Client: The target is a phage head-tail adapter protein from Lactobacillales: MNPLRKRLVFDIYKSTPVRGPSGSLKDGWVKQDAQIVVSLYDQSAQNQLTFGSSGARVKQYDYLGLTKKKTLIAGKYRLERDGVKYLVKGVNNEGRLAQLFLEVIANG

The starting design is an 84-residue minibinder: HHLPPGHVPIVNVPKDGGPLEVFTLYLNKDMSVNFRVNILAKALRMIEDRIERYPKYRKELEIYKEMVIKMLDGLVDPKDDDNQ

Predicted structure:
């Protein structure tokens, strides 16, 4: 099988907490020199049927990303492309491709 | 631990602590790649959730997780990805 796929290039931002004027830590994001190529798959609601008798409590994400780059860590990286920001909420590096579980930031 | 080709394991832990309950869902090739990836991703997330919650089933759950990951890897041709 040779399906069409959409490979997109994203900027990588690493979480770098900074101390604000009040002395409290707040979110800081530092753009990294490297970029990442990710194939995105929309996790639309139509495919979210619960399987099983008790109903699964499974976290939902906006996109599944597949990439060869296995350096990202959940909660510590953010991707950005065309003004859209994607939080890396989960990472699985156990296969040939890393699975990235991504959440779109509405106001970021 | 053999599943028919193209079948995705949907795994639940029974309340009574007995053997894992495993259902299968056939991924018809007429389904879009996006839809098949989404089902596999959901199956994977369910397995990972059960591994975290039920350590005593970890060995068996890891077998099913490996099967799902292989199916995901198979949907994306590595040669096409290497031509970036």
């Amino acid at each position: 099988m040779n399906p069409l796929r959409k490979r997109l290039v994203f900027d990588i931002y690493k979480s770098t907490p900074v101390r604000g004027p009040s002395g409290s830590l707040k979110d800081g994001w530092v753009k990294q020199d490297a970029q990442i190529v990710v194939s995105l798959y929309d996790q639309s609601a139509q495919n979210q049927l619960t399987f099983g008798s008790s109903g699964a409590r499974v976290k939902q994400y906006d996109y599944l990303g597949l990439t060869k780059k296995k350096t990202l860590i959940a909660g510590k990286y953010r991707l950005e492309r065309d003004g859209v920001k994607y939080l890396v909420k989960g990472v699985n590096n156990e296969g040939r491709l890393a699975q990235l579980f991504l959440e779109v930031i509405a106001n970021g | 631990h053999h599943l028919p080709p193209g079948h995705v394991p949907i795994v639940n832990v029974p309340k009574d602590g007995g053997p894992l309950e495993v259902f299968t869902l056939y991924l018809n090739k007429d389904m879009s790649v996006n839809f098949r990836v989404n089902i596999l991703a959901k199956a994977l997330r369910m397995i990972e959730d059960r591994i975290e919650r039920y350590p005593k089933y970890r060995k068996e759950l890891e077998i099913y997780k490996e099967m799902v990951i292989k199916m995901l890897d198979g949907l994306v041709d590595p040669k096409d990805d290497d031509n970036q």

Where does it sit?

Consultant: Its first helix lies along target Y41, Q43, F51, V58 and Y61, and its strands also meet F51. The second helix faces the target loop from E94 to L97, and an acidic tail reaches target R5, K68 and R96. All structures and binding outcomes here are computed estimates that would need testing by experiment.

Client: For the first trial, is F23R a stronger binder, a weaker binder or no change?

Consultant: No change is predicted. Binder F23, on the second strand, has no lasting target contact. Arginine adds a hydrogen bond to the backbone of target F51, without evident benefit. The baseline, meaning the best design so far, remains the starting sequence.

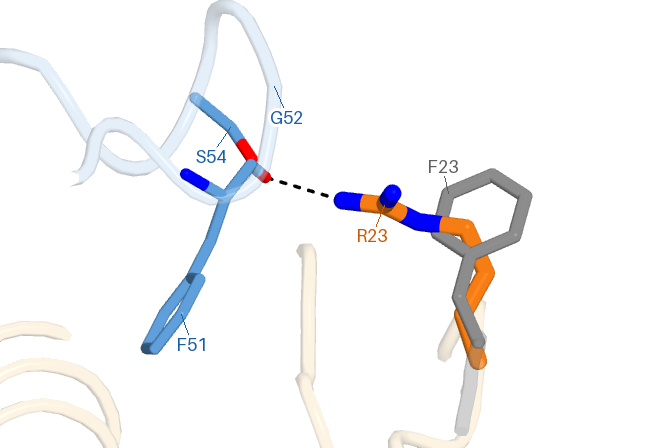
F23R beside target F51, G52 and S54, with the old side chain gray, the new one orange and target residues blue. These views use one predicted model apiece and draw its polar contacts as dashes; the text follows the consensus of the predictions, so the two can differ.

Client: What is the expected outcome of F35N, D73Q and D81Y together?

Consultant: Likely comparable to the baseline, which stays. In the first helix, binder position 35 loses its contact with target N47. In the second, binder Q73 preserves the hydrogen bonds to the backbone of target R96 and L97. In the tail, Y81 trades a salt bridge with target R96 for contacts including S39 and L66. Gains and losses may cancel.

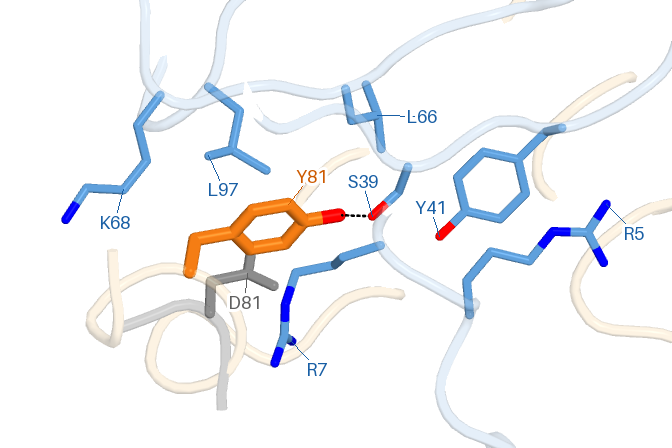
D81Y with target R7, S39, L66, K68 and L97.

Client: Does E48M improve binding?

Consultant: Yes, by a large predicted margin. Binder E48, in the first helix, hydrogen-bonds to target N92 but sits near the negative charge of target E94. Methionine instead rests against N92 and F101, so it probably helps by replacing repulsion with nonpolar contact. E48M joins the baseline.

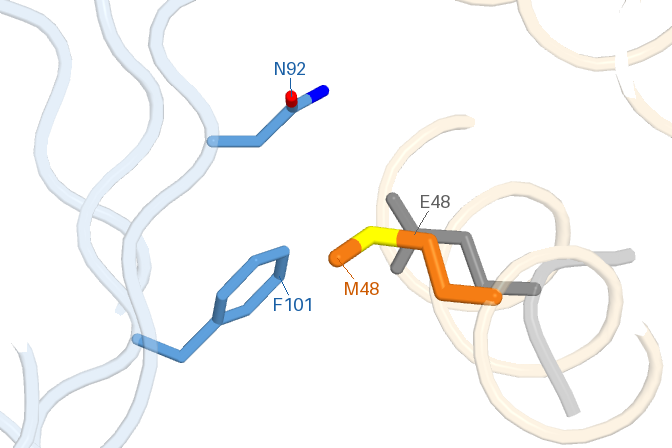
E48M with target N92 and F101.

Client: Does the variant with F23R, E66K and D80G enhance binding?

Consultant: Yes, modelled binding improves, and all three are carried forward. Binder R23 again bonds to the backbone of target F51, and K66, in the second helix, gains contact with target E94, whose charge should suit lysine. In the tail, G80 gives up a salt bridge to target R5 and a backbone bond to R7. F23R alone was neutral earlier, but this trial cannot assign the credit.

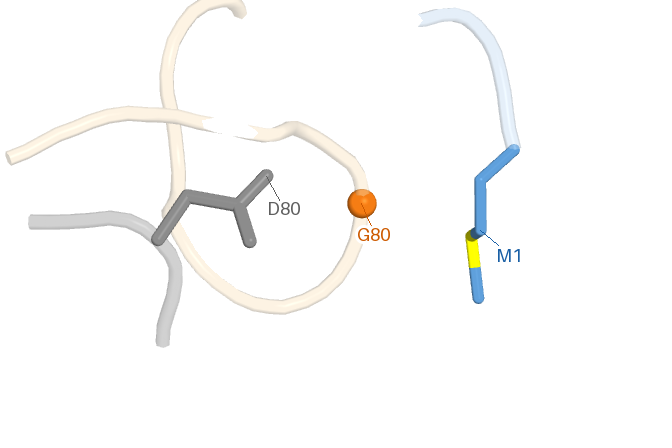
D80G with target M1, the old binder laid onto the new pose.

Client: Verdict on N12T, L75D and K79Y?

Consultant: Detrimental in the prediction, so none is kept. On the first strand, binder T12 loses asparagine's hydrogen bond to target S54. Binder D75, like the leucine, makes no consistent contact. The tail's Y79 gains contacts with target V37, T67, K68 and L97, while binder L72 leaves target L64 and L66. The new tail contacts apparently fail to cover the losses.

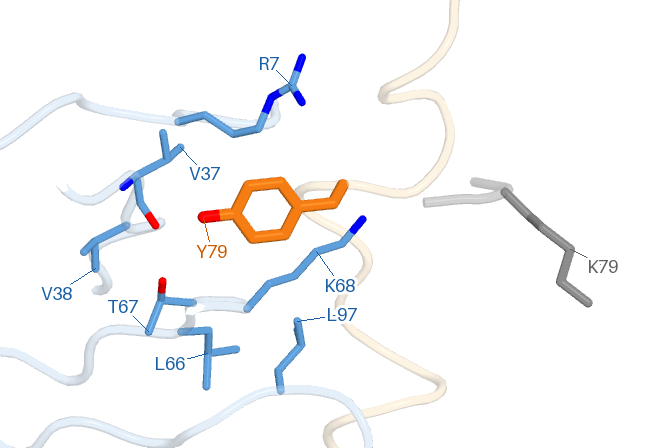
K79Y with target V37, T67, K68 and L97, the old binder laid onto the new pose.

Client: Does the L44D variant bind more tightly than the baseline?

Consultant: No, predicted binding is far weaker. Binder L44, in the first helix, leans against target Q99. Aspartate hydrogen-bonds to target N92 and Q99, but the helix loses contacts with target L49. Taking a charge out of water may cost more than those bonds repay. Leucine stays.

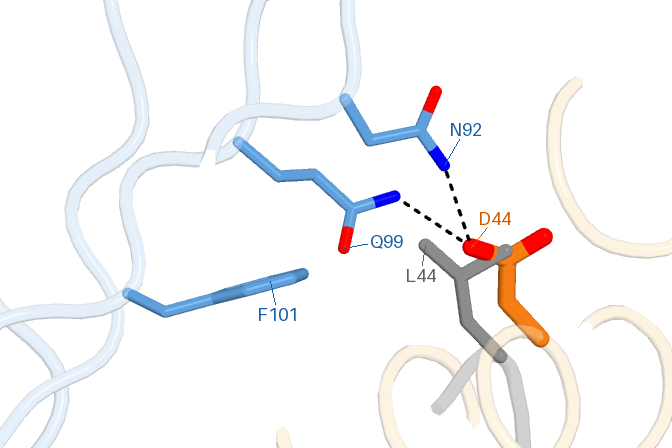
L44D with target N92, Q99 and F101.

Client: How would you class V33W, F35P and L75H: stronger, weaker or unchanged?

Consultant: Much weaker, as computed, so the baseline holds. Binder W33 gains contact with target P3, while position 75 still has no partner. Binder P35 loses phenylalanine's contacts with target A45 and L49, and binder I39 and K42 also lose links to L49. Proline may disturb the first helix, though its effect is not isolated.

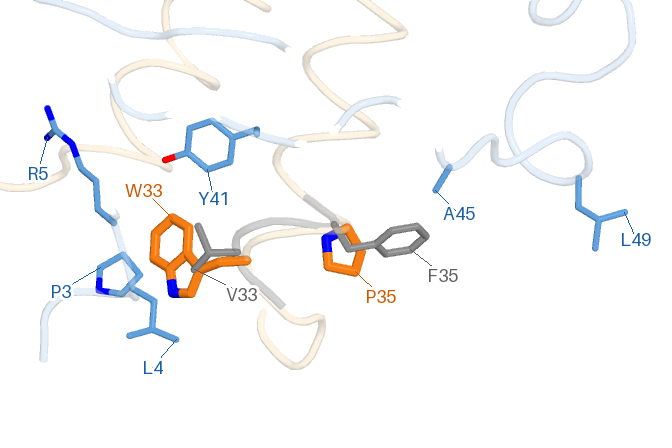
V33W and F35P with target P3, Y41, A45 and L49.

Client: What should I expect from L75E with D81E?

Consultant: Binding is predicted to improve, and both enter the baseline. Neither position had a lasting contact in the previous baseline. Now binder E75, late in the second helix, makes a backbone hydrogen bond to target R5, and binder E81 just grazes target K68. Acidic residues may suit this basic region, but such modest contacts do not fully explain the gain.

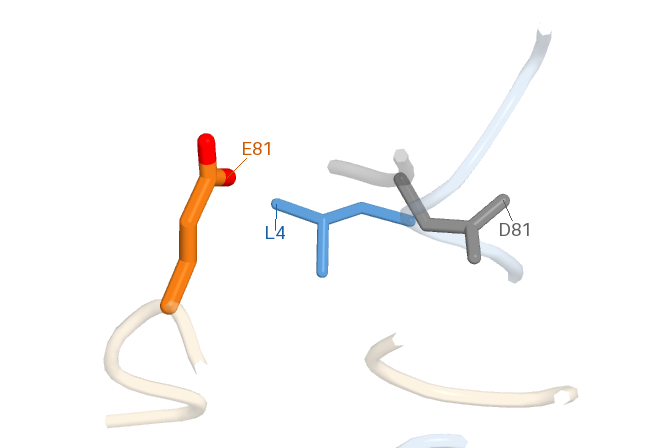
D81E with target L4, the old binder laid onto the new pose.

Client: Does M48I improve binding?

Consultant: No, it makes predicted binding far worse. In the current baseline, binder M48 lies against target N92, which isoleucine hardly reaches. Since glutamate also does poorly here, the position seems to need a side chain that is long, flexible and uncharged. Methionine stays.

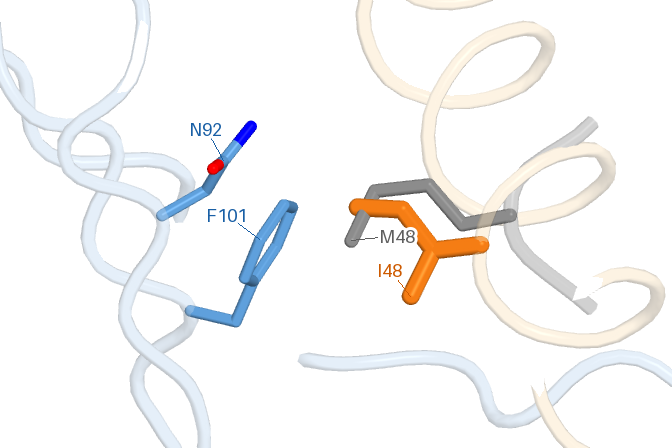
M48I with target N92 and F101.

Client: Do I39T, A41D and R45K together enhance binding?

Consultant: No, they sharply reduce modelled binding, and the binder sits differently. All lie in the first helix. Binder R45 hydrogen-bonds to target Q46 and the K59 backbone and lies against Y61 and F101; lysine keeps none of this. Binder position 39 moves from target L49 to E94 and G95, and D41 forms a salt bridge with target R96, where alanine had only glancing contacts elsewhere. No single edit can be blamed, and none is kept.

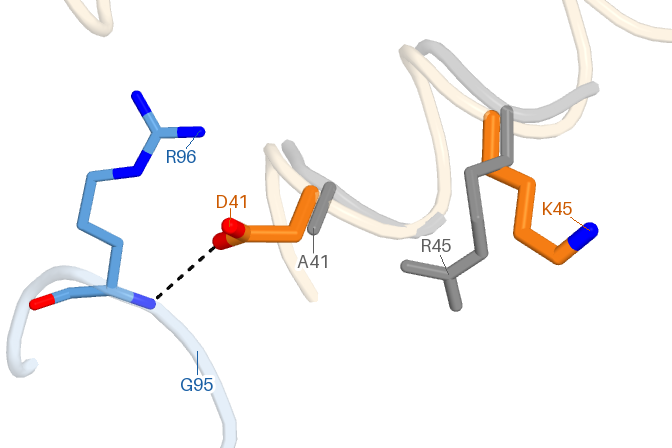
R45K and A41D with target G95 and R96, the old binder laid onto the new pose.

Client: Your verdict on D73N?

Consultant: Strongly detrimental, by prediction. Binder D73 hydrogen-bonds to the backbone of target R96 and L97. Asparagine still touches both but loses the bonds. Glutamine kept them in the earlier neutral combination, so the bonding geometry may matter more than the charge itself. Aspartate stays.

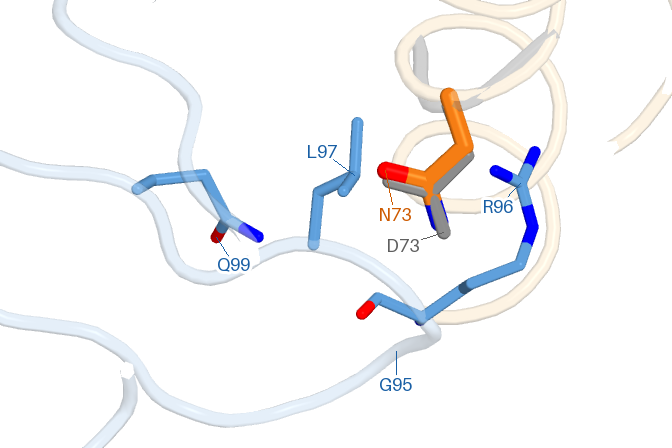
D73N with target G95, R96, L97 and Q99.

Client: Is binding tighter with R45E?

Consultant: No, it is expected to be far weaker. Glutamate touches target V58 and F101 but loses arginine's bonds to Q46 and the K59 backbone, along with the Y61 contact. Arginine's long side chain ends in a flat hydrogen-bond donor, which plausibly suits this aromatic patch in a way neither glutamate nor lysine matches. Binder R45 is retained.

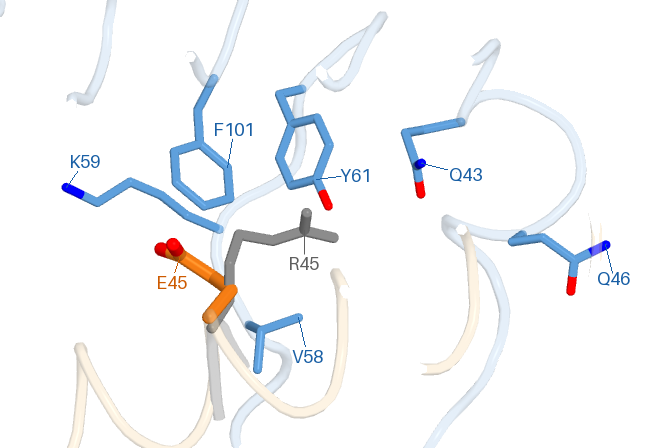
R45E with target Q46, V58, K59, Y61 and F101.

Client: Stronger, weaker or no change for N38I with Q84M?

Consultant: Far weaker in the prediction, so both are dropped. Binder N38, in the first helix, hydrogen-bonds to the backbone of target D42. Isoleucine touches target Y41, Q43 and Q46, but its side chain cannot make that bond. Binder position 84 goes from no stable contact to brushing target R7 and K68. The lost bond is the likelier cause, though the pair leaves that open.

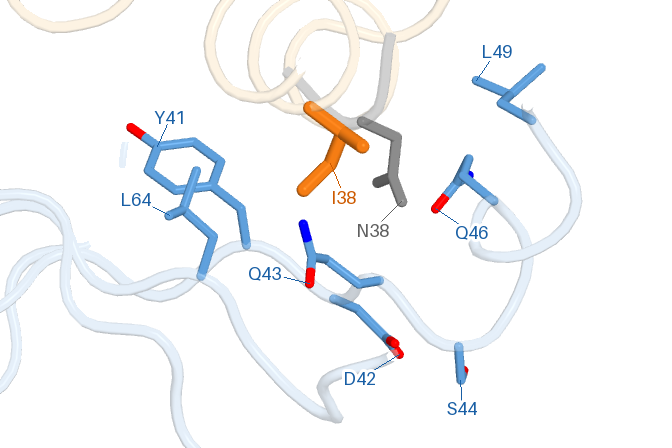
N38I with target Y41, D42, Q43 and Q46.

Client: How are I39F, E81M and D82W expected to compare with the baseline?

Consultant: Binding is predicted to be impaired, and the baseline stands. Binder W82 swaps a salt bridge with target K68 for broad contact including L4, V37, L66 and L97, while binder M81 only skims target R7. Binder position 39 moves from target L49 to T50 and F51. The whole binder shifts, and its L25 and F35 lose contacts, which may outweigh what tryptophan adds.

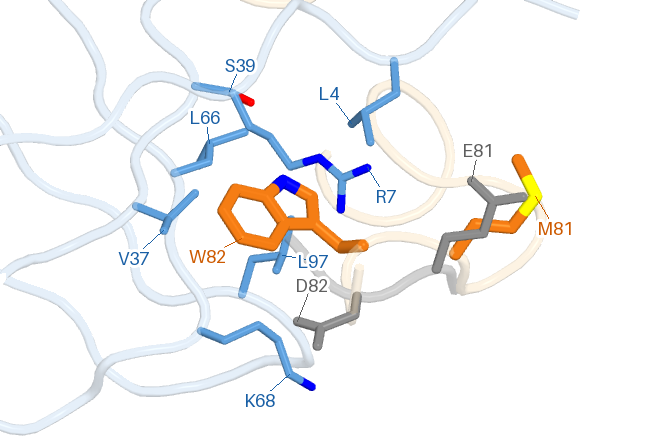
D82W and E81M with target L4, R7, V37, L66, K68 and L97.

Client: Does M46Q with D77F improve binding?

Consultant: No, computed binding is much worse. Binder M46, in the first helix, nestles against target F51, S54, G55 and V58; glutamine keeps only V58. In the tail, F77 touches target R96 and L97 but loses aspartate's salt bridge and backbone bond to R96. The binder shifts, and either loss could be responsible. Neither edit is kept.

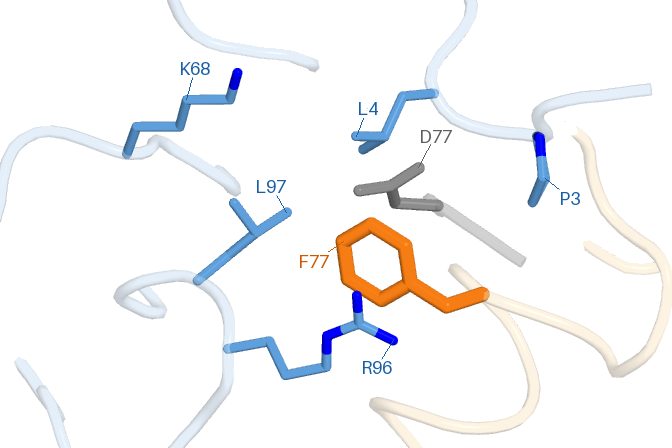
D77F with target L4, R96 and L97.

Client: Does the N38L variant enhance binding?

Consultant: No, it greatly reduces predicted binding. Leucine keeps contact with target Q43 but loses the hydrogen bonds to D42 and Q46. This edit stands alone and agrees with the isoleucine result, suggesting that similar bulk cannot replace the polar amide. Asparagine stays.

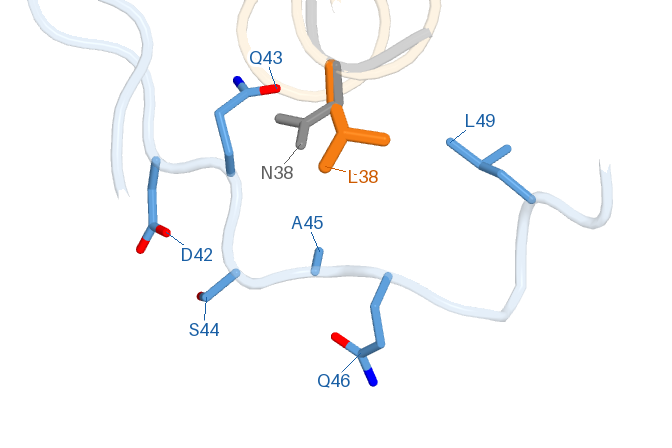
N38L with target D42, Q43, A45 and Q46.

Client: And the verdict on L44S?

Consultant: Predicted to be highly detrimental. Serine scarcely reaches target N92 and Q99, the binder shifts, and its F35 leaves target A45 and L49. With aspartate also faring badly, leucine's nonpolar bulk probably helps seat the first helix, despite its modest contact with Q99. The baseline is unchanged.

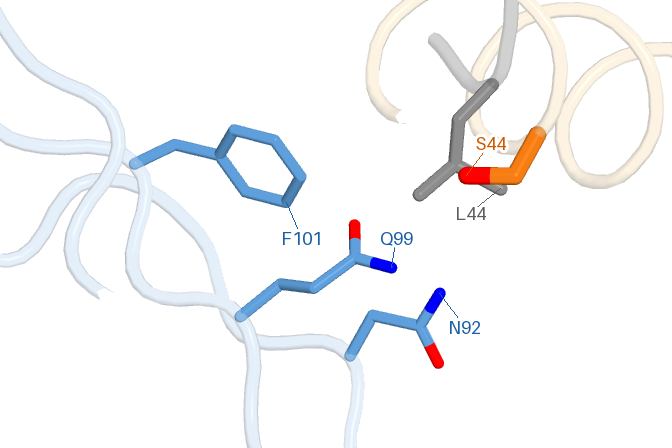
L44S with target N92, Q99 and F101.

Client: Does the variant with M46E and L72P bind more tightly?

Consultant: No, it is predicted to be far weaker and is not kept. The binder cannot be placed reliably, so its new contacts are unknown. In the baseline, binder M46 covers target F51 and V58, and binder L72 meets target L64, L66 and Q99. A charge at a nonpolar patch and a proline within the second helix could each do harm.

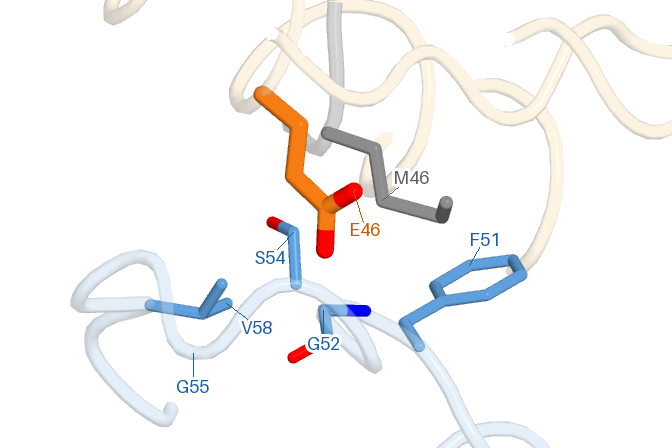
M46E with target F51, S54, G55 and V58.

Client: Which design is best overall?

Consultant: The one carrying F23R, E48M, E66K, L75E, D80G and D81E. It is predicted to bind far better than the start, and its interface is modelled with confidence. Its sequence is: HHLPPGHVPIVNVPKDGGPLEVRTLYLNKDMSVNFRVNILAKALRMIMDRIERYPKYRKELEIYKKMVIKMLDGEVDPKGEDNQ

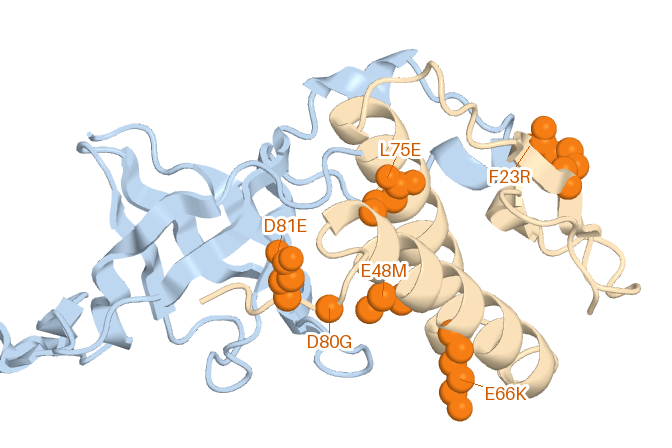
The whole final complex, with the target pale blue, the binder pale orange and side chains that differ from the start as orange spheres.

Client: What does this target want from a binder?

Consultant: The predictions favor a first helix that combines specific hydrogen bonds with well-fitted nonpolar side chains. That means asparagine at binder position 38 for the backbone of target D42, leucine at 44 beside target Q99, arginine at 45 for target Q46, K59, Y61 and F101, and methionine at 48 against target N92. In the second helix, they favor aspartate at 73, bonding to the backbone of target R96 and L97. Single edits support each of these.

The evidence is less direct for binder M46 and L72 on nonpolar patches, and for binder D77 and D82 paired with target R96 and K68, since those change only in combinations.

The predictions argue against acidic residues at binder positions 44, 45 and 48, nonpolar replacements at 38 and, more tentatively, proline in the helices. Large aromatics in the tail add contacts, but no variant carrying one comes out ahead. Even conservative-looking edits such as D73N and M48I carry a large predicted cost, apparently because they lose the particular bond or reach that the position needs.